# A minibinder on the loops of peptidoglycan-associated lipoprotein

The surface covered on peptidoglycan-associated lipoprotein, from Pseudomonadota, consisted mostly of loops and the ends of neighbouring helices. It was rich in acidic side chains, interspersed with arginines and aromatic rings. A 78-residue minibinder lay across it with its second and third helices.

Target sequence: MKNRKYLVASLFIALALAGCASDEAVKPAGDGSGAAPAQTAPADSGAASGSALSDRERQRRAELLAQKRVHFAFDSSTIDDEARAIIEAHSSHLVSNPQLKVTLEGNCDERGTREYNLALGERRAQAVERMMKVLGVAGSRIKTVSYGEEKPLCQEHDESCWRQNRRAEIGY

Starting binder sequence: GLSEKEAQALYDAVDALVEKYGTGVDWSDPANKKALNKESWEVFKKVKPVLKKMSPEQQAQIMARRRKLDAILEKAAA

Predicted starting complex, target first:
């Protein structure tokens, strides 16, 4: 089966489709964080550095996995780069733990009708769901629900509060 | 839909905030942030009850203006 070559090509195609070309997570962004100081002895330390980078990658992924919320701009269900990193960590976690199921809860700030915000919250939850499916999570393991504006984290009438409410929550 | 007069009054209210806060505001001064948020909320309290009555065209018109105002809100909060 030539699957292994076409699987790699499929991953490249997926990268290109959603700006996921930058999703060359294989180009570990963490490597470029100016921490390249440890790579002095490329012959051996490459392997040891690889081990250290693997540990750092695991820690970064754990930090992203601890984030249970992704946020949205006003009147938007678009997944930005910060949200994408969080969703990727949760998707990897779900793929690695086949027994887990996830509930995605879409939420909005108060600036709309209840009906409009219910639909917008659903679109936000579904945007997260679509990305998880692309990343290999079976749809049967994902539930979406929208609370619209009805479950605010913050009730002040200002942008700092509205920003907190424009979110999708990732719940296990 | 809303009457043309009522809809135009709402458009003008949002446009006035976009103009007032769109340039030349010192966002390091918390009074300006507070004023922007308060005035934006007061306008939205007028918009919210009539959103369902607006035609699709009227909704597009108010939403375009609200997006401009929201860009200012985000800048002020940054």
């Amino acid at each position: 089966m030539k699957n292994r070559k076409y699987l790699v090509a499929s991953l490249f195609i997926a990268l290109a489709l959603a700006g996921c070309a930058s999703d060359e997570a294989v180009k570990p962004a963490g490597d470029g964080s100016g921490a390249a100081p440890a790579q002095t002895a490329p012959a051996d330390s490459g392997a040891a550095s690889g081990s250290a980078l693997s540990d750092r990658e695991r820690q970064r992924r754990a930090e992203l996995l601890a984030q249970k919320r992704v946020h949205f701009a006003f009147d938007s269900s678009t997944i930005d780069d910060e949200a994408r990193a969080i969703i990727e960590a949760h998707s990897s976690h779900l793929v690695s733990n086949p027994q887990l199921k996830v509930t995605l809860e879409g939420n909005c700030d108060e600036r709309g009708t209840r009906e409009y915000n219910l639909a917008l919250g659903e679109r936000r939850a579904q945007a997260v769901e679509r990305m998880m499916k692309v990343l290999g999570v079976a749809g049967s393991r994902i539930k979406t629900v929208s609370y619209g504006e009805e479950k605010p984290l913050c009730q002040e009438h200002d942008e700092s509060c509205w920003r907190q409410n424009r979110r999708a929550e990732i719940g296990y | 839909g809303l009457s043309e007069k009522e809809a135009q009054a709402l458009y003008d209210a949002v446009d006035a905030l976009v103009e007032k806060y769109g340039t030349g505001v010192d966002w390091s001064d918390p009074a300006n942030k507070k004023a922007l948020n308060k005035e934006s909320w007061e306008v939205f309290k007028k918009v919210k009850p009539v959103l369902k009555k607006m035609s699709p065209e009227q909704q597009a018109q108010i939403m375009a203006r609200r997006r401009k105002l929201d860009a200012i809100l985000e800048k002020a909060a940054a």

All structures and binding effects here are computational predictions, not laboratory observations. Each trial mutated the baseline, meaning the best binder so far, and was compared with it.

## The acidic edge and the central loop

Trial 1 changed asparagine 37 to arginine, leucine 51 to proline and glutamate 74 to arginine. Asn37 had rested on target Asp158 and hydrogen-bonded to the backbone of target Glu159. Leu51 had covered target Gly112 and Thr113, while Glu74 had formed a salt bridge with target Arg166, close to the like charge of Glu159. Computed binding fell sharply, and no reliable pose emerged. Proline may have disrupted the second helix, though the three effects could not be separated.

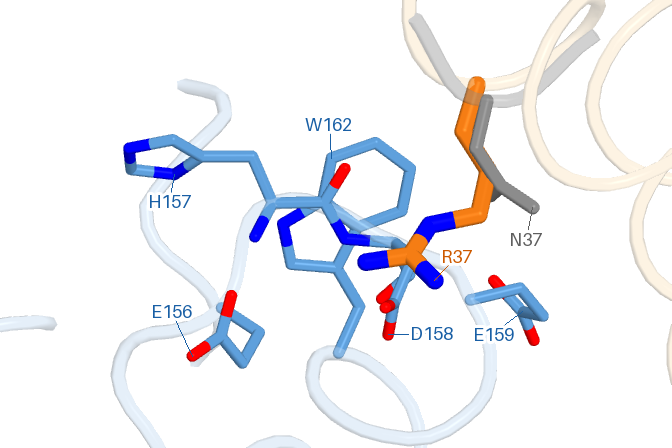
Asparagine 37 to arginine, overlaid on the baseline pose near target Asp158 and Glu159, with the old side chain gray, the new one orange and target residues blue. Throughout, dashed lines are the polar contacts of just the one model drawn; some don't hold up in repeat predictions, and the text doesn't count them.

Trial 2 changed only asparagine 37 to glutamate, at the contact with target Asp158 and Glu159. Computed binding stayed about level, and the baseline was retained. Glu37 preserved both the packing and the backbone hydrogen bond, but brought negative charge near Asp158, and binder Leu73 lost touch with Glu159. This edge apparently tolerated an acid without benefiting from it.

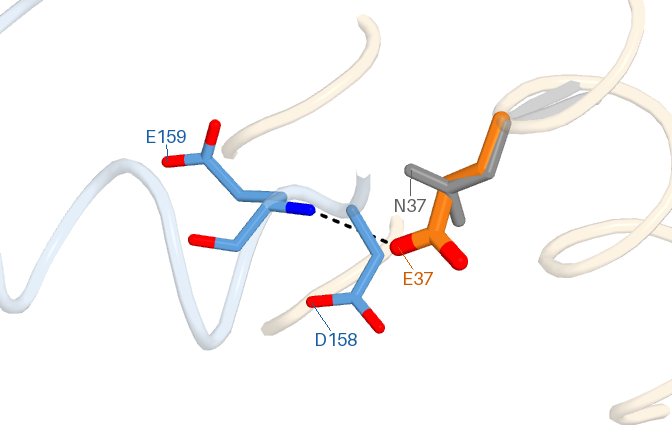
Asparagine 37 to glutamate beside target Asp158 and Glu159, with the old binder overlaid on the new pose.

In trial 3, leucine 51 to arginine replaced the side chain covering target Gly112 and Thr113. The modelled interaction got weaker, and the binder's placement became uncertain. Glycine leaves the loop backbone exposed, which may suit a compact nonpolar neighbour better than a long charged one.

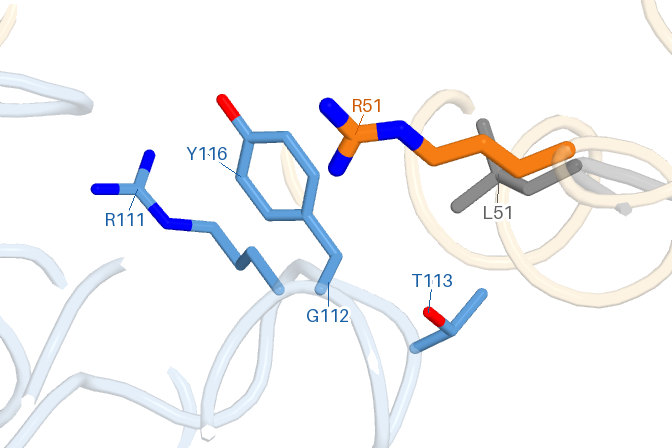
Leucine 51 to arginine near target Gly112 and Thr113.

## Around the target's aromatic rings

Trial 4 combined arginine 67 to tryptophan, aspartate 70 to proline and alanine 77 to leucine. Arg67 and Asp70 had both leaned on target Phe74, forming salt bridges with target Asp75 and Arg111 respectively. Asp70 also lay near target Glu159, which Ala77 touched. Computed binding went down steeply, leaving no dependable pose. Removing two charge pairs and putting proline in a helix were both plausible causes.

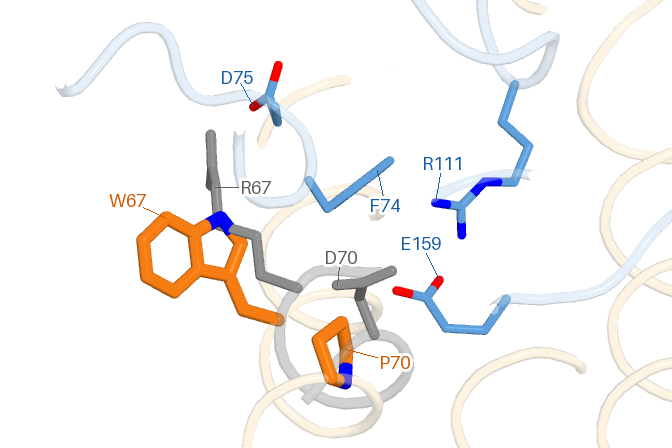
Aspartate 70 to proline and arginine 67 to tryptophan, overlaid on the baseline pose near target Phe74, Asp75 and Arg111.

Trial 5 changed leucine 73 to phenylalanine, where the leucine had nestled against target Glu159 and Trp162. The modelled interaction got much weaker, with no trustworthy docking. Both side chains are hydrophobic, so the ring's size or shape was the likelier problem.

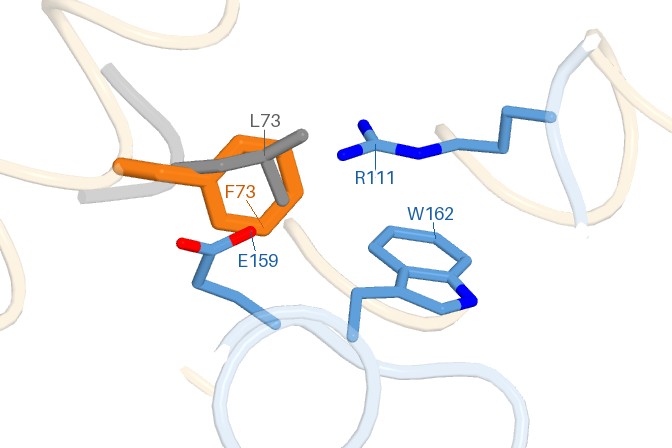
Leucine 73 to phenylalanine near target Glu159 and Trp162.

Trial 6 took tryptophan 41 to histidine. The indole had spanned target Glu110, His157 and Trp162. Computed binding dropped heavily, and the complex could not be placed reliably. A smaller, more polar ring probably could not cover the same surface.

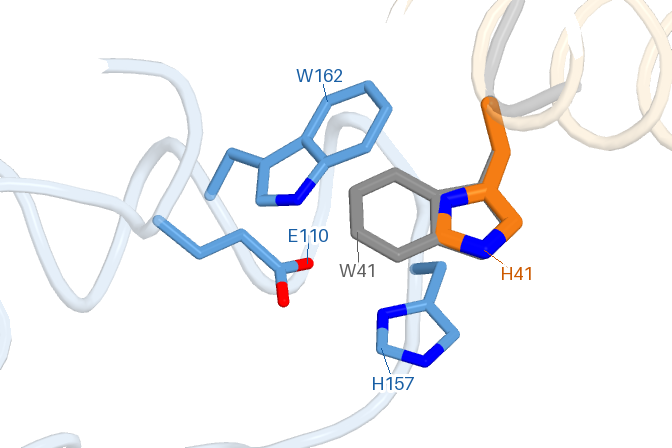
Tryptophan 41 to histidine, overlaid on the baseline pose near target Glu110, His157 and Trp162.

Trial 7 joined arginine 66 to lysine, leucine 73 to phenylalanine and glutamate 74 to leucine. Arg66 had lain against target Phe74 and hydrogen-bonded to the backbone of target Arg111, Leu73 had met target Trp162, and Glu74 had paired with target Arg166. The modelled interaction became far weaker, without a credible pose. Phe73 alone had caused a large predicted loss, so little could be learned about the other two mutations.

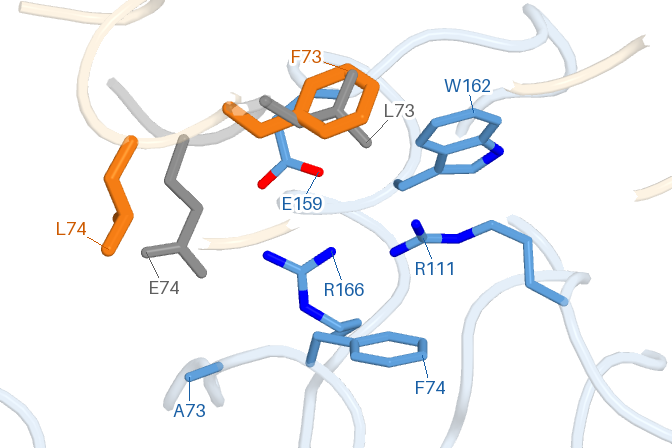
Glutamate 74 to leucine and leucine 73 to phenylalanine, overlaid on the baseline pose near target Glu159, Trp162 and Arg166.

## The central loop and its flanking charges

Trial 8 changed leucine 51 to phenylalanine, lysine 52 to isoleucine and aspartate 70 to serine. Leu51 and Lys52 had shared target Thr113, while Lys52 and Asp70 had formed salt bridges with target Glu115 and Arg111 respectively. Computed binding went down, and the pose was unresolved. Crowding at the loop or the loss of charge pairs could have contributed, but no mutation was isolated.

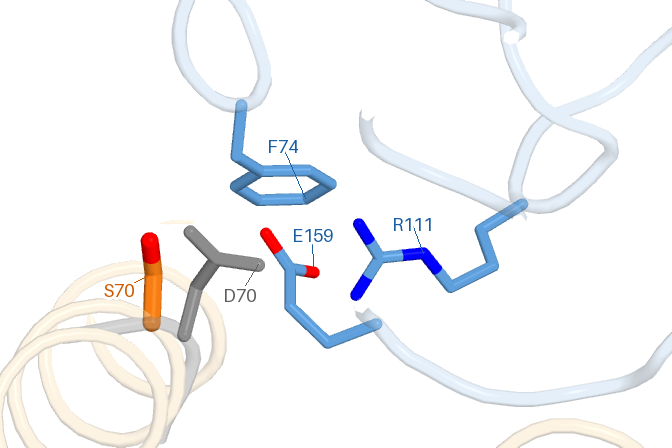
Aspartate 70 to serine, overlaid on the baseline pose near target Phe74, Arg111 and Glu159.

Trial 9 brought together lysine 52 to glutamate, arginine 66 to histidine and leucine 73 to arginine. The old residues had engaged, in order, target Thr113 and Glu115, Phe74 and Arg111, and Glu159 and Trp162. The modelled interaction weakened, with no settled arrangement. Repulsion between binder Glu52 and target Glu115 was one possible cause.

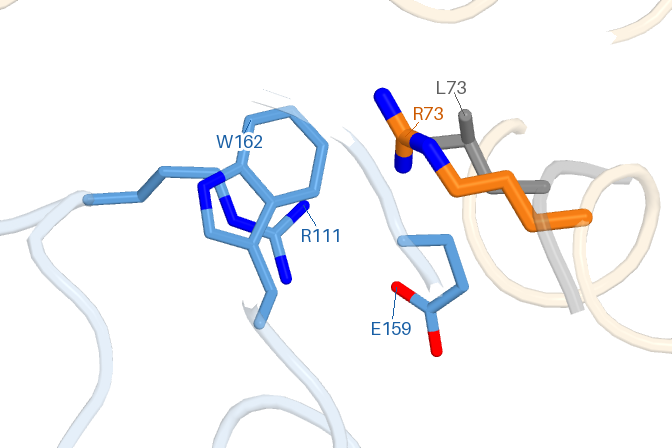
Leucine 73 to arginine, overlaid on the baseline pose near target Glu159 and Trp162.

Trial 10 changed lysine 52 to tyrosine, at the residue that touched target Thr113 and paired with target Glu115. There was a large fall in computed binding, and the docking was unreliable. Like isoleucine and glutamate, tyrosine lacks a positive charge, suggesting that the salt bridge mattered.

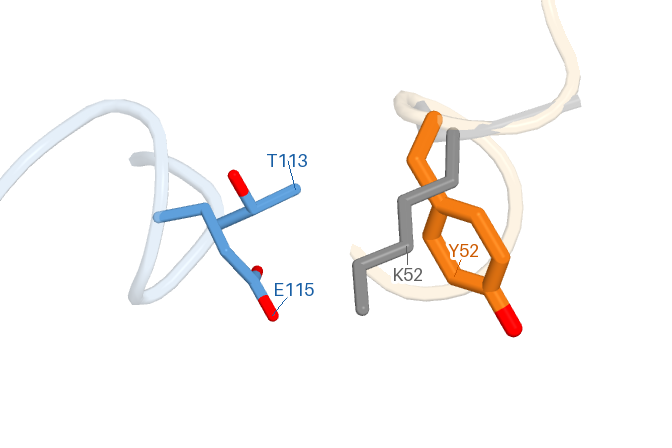
Lysine 52 to tyrosine, overlaid on the baseline pose near target Thr113 and Glu115.

Trial 11 made three conservative mutations: asparagine 37 to glutamine, leucine 51 to valine and arginine 67 to lysine. These positions had contacted target Asp158 and Glu159, Gly112 and Thr113, and Phe74 and Asp75 respectively. Computed binding declined, and no clear pose remained. Charges were unchanged, so altered reach or shape was probably responsible, though at which position was unknown.

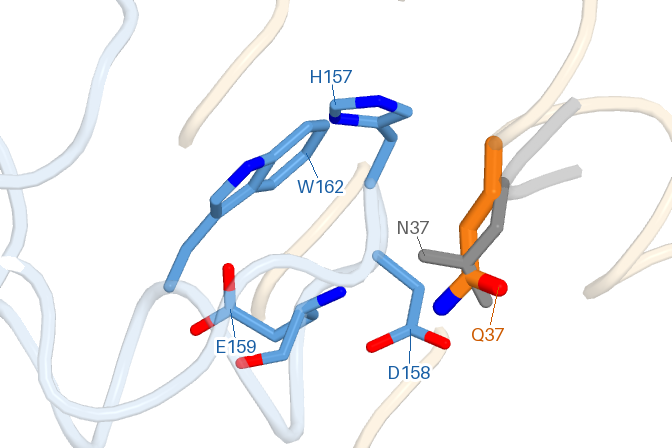
Asparagine 37 to glutamine near target Asp158 and Glu159.

In trial 12, phenylalanine 44 to arginine replaced a ring lying on target Glu110 and Arg111. The modelled interaction got considerably weaker, and its geometry was uncertain. Arginine could in principle pair with Glu110, but lost aromatic packing and repulsion from Arg111 may have outweighed that.

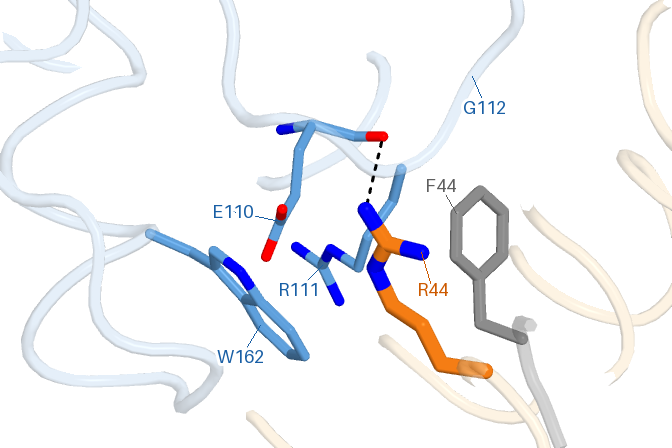
Phenylalanine 44 to arginine near target Glu110 and Arg111.

## The third helix between target Phe74 and Glu159

Trial 13 changed arginine 66 to phenylalanine, arginine 67 to histidine and aspartate 70 to arginine. All three had touched target Phe74, with Arg66 and Asp70 also holding target Arg111 and Arg67 holding target Asp75. Computed binding went down markedly, with no convincing pose. The combination probably dismantled this polar network while setting a positive charge against Arg111.

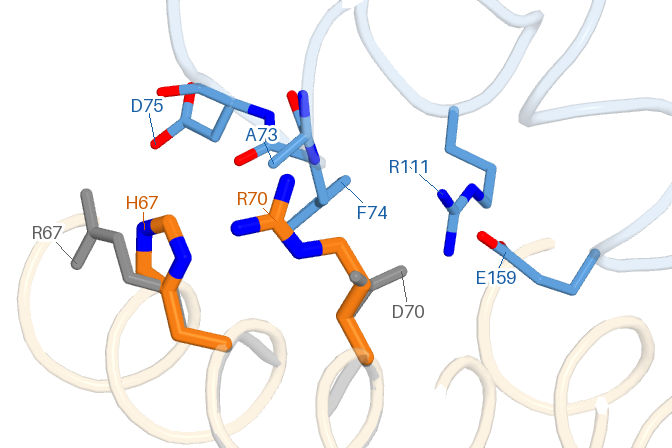
Aspartate 70 to arginine and arginine 67 to histidine, overlaid on the baseline pose near target Phe74, Asp75 and Arg111.

Trial 14 changed glutamate 74 to methionine. The acid had sat between an attractive partner, target Arg166, and a repulsive one, target Glu159. The modelled interaction got weaker, and the placement was doubtful. Methionine could not form the salt bridge, and its long nonpolar chain may have fitted poorly among these charges.

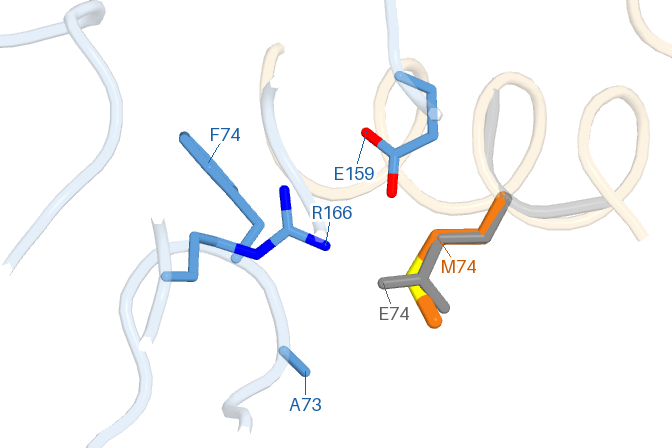
Glutamate 74 to methionine, overlaid on the baseline pose near target Glu159 and Arg166.

Trial 15 took leucine 73 to valine, at the contact with target Glu159 and Trp162. Computed binding fell a long way, and no firm pose was found. Valine is shorter and less favourable in helices, and either property could have mattered.

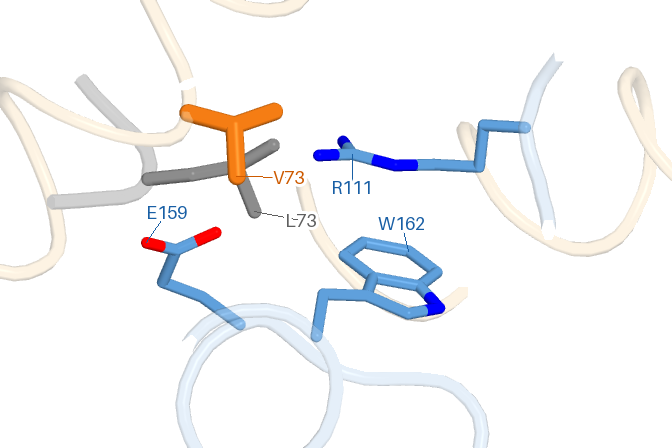
Leucine 73 to valine near target Glu159 and Trp162.

Trial 16 changed leucine 73 to serine, facing the same two target residues. The modelled interaction was much weaker, again without a reliable structure. With larger, smaller and polar replacements each costly alone, this site seemed to need leucine's particular nonpolar shape.

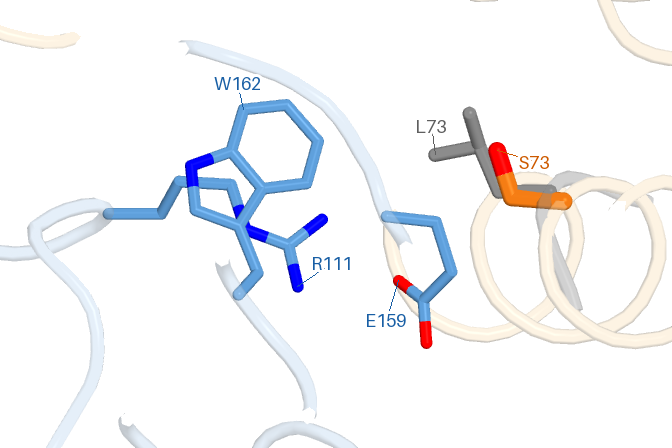
Leucine 73 to serine near target Glu159 and Trp162.

Trial 17 changed glutamate 74 to serine, replacing the acid that paired with target Arg166 near target Glu159. Computed binding went up substantially, and this variant became the baseline. Ser74 only grazed Glu159 and made no salt bridge. Relief of repulsion may have helped, but methionine had removed the charge too, so serine's small size or polarity presumably also mattered.

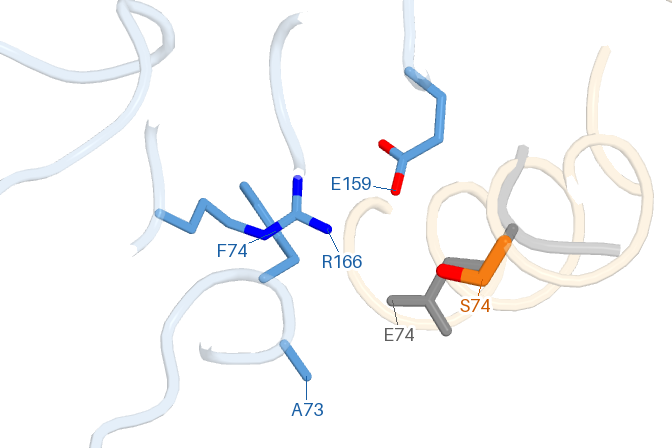
Glutamate 74 to serine near target Glu159 and Arg166.

Trial 18 combined arginine 66 to methionine, aspartate 70 to serine and serine 74 to glutamate. Arg66 and Asp70 had both engaged target Phe74 and Arg111, and Asp70 and Ser74 had lain near target Glu159. The modelled interaction got much stronger, and all three mutations were carried forward.

Met66 kept the contact with target Phe74 but gave up the backbone hydrogen bond. Ser70 also kept Phe74 and held target Arg111 through a hydrogen bond instead of a salt bridge. The restored Glu74, still near target Glu159, paired with Arg166, touched Ala73 and hydrogen-bonded to the Phe74 backbone on the target. Relative to the previous baseline, binder Lys48 gained backbone hydrogen bonds to target Glu110 and Gly112 and a salt bridge to Glu149. Binder Lys52 and Ala77 lost their packing on target Thr113 and Glu159 respectively.

One acid near Glu159 may have been acceptable where two were costly. No mutation could take sole credit, however, and Ser70 had also been part of the predicted loss in trial 8.

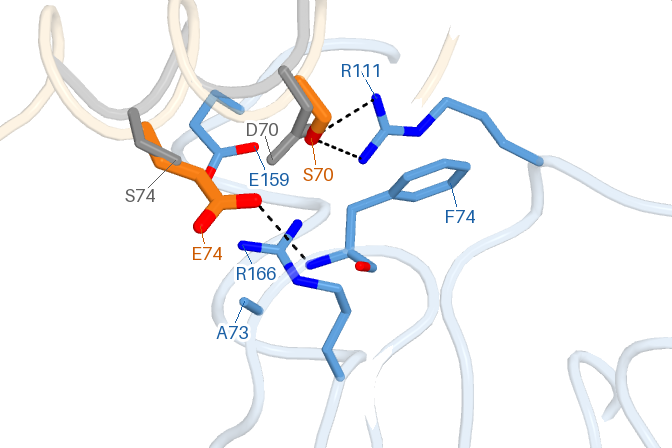
Aspartate 70 to serine and serine 74 to glutamate near target Phe74, Arg111, Glu159 and Arg166.

## The resulting interface

The best design came from trial 18, with a confidently modelled interface and far stronger computed binding than the start. Since position 74 had reverted, it differed only by arginine 66 to methionine and aspartate 70 to serine.

Final binder sequence: GLSEKEAQALYDAVDALVEKYGTGVDWSDPANKKALNKESWEVFKKVKPVLKKMSPEQQAQIMARMRKLSAILEKAAA

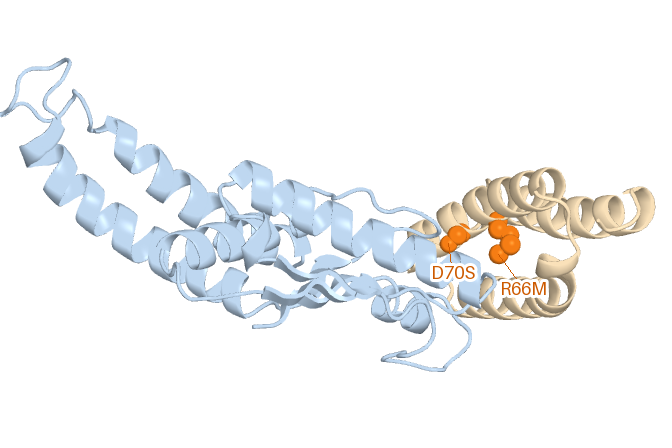
The final complex, with the target pale blue, the binder pale orange and side chains that differ from the start as orange spheres.

On the binder's second helix, the predictions favored aromatic Trp41 and Phe44 over target Glu110, His157 and Arg111, and nonpolar Leu51 on target Gly112 and Thr113. Positive Lys52 suited target Glu115. Lys48 paired with target Glu149 but was never varied, while position 37 accepted asparagine or glutamate.

On the third helix, they favored Leu73 against target Trp162, with Met63 (also never varied), Met66, Arg67 and Ser70 around target Phe74, and Arg67 paired with target Asp75. Near target Glu159, the best models had a serine at binder position 70 or 74 and an acid at the other. The predictions argued against resizing Leu73, replacing Trp41 or Phe44 with polar residues, removing the charge of Lys52, placing a long nonpolar chain at 74 and, less directly, putting proline in either helix.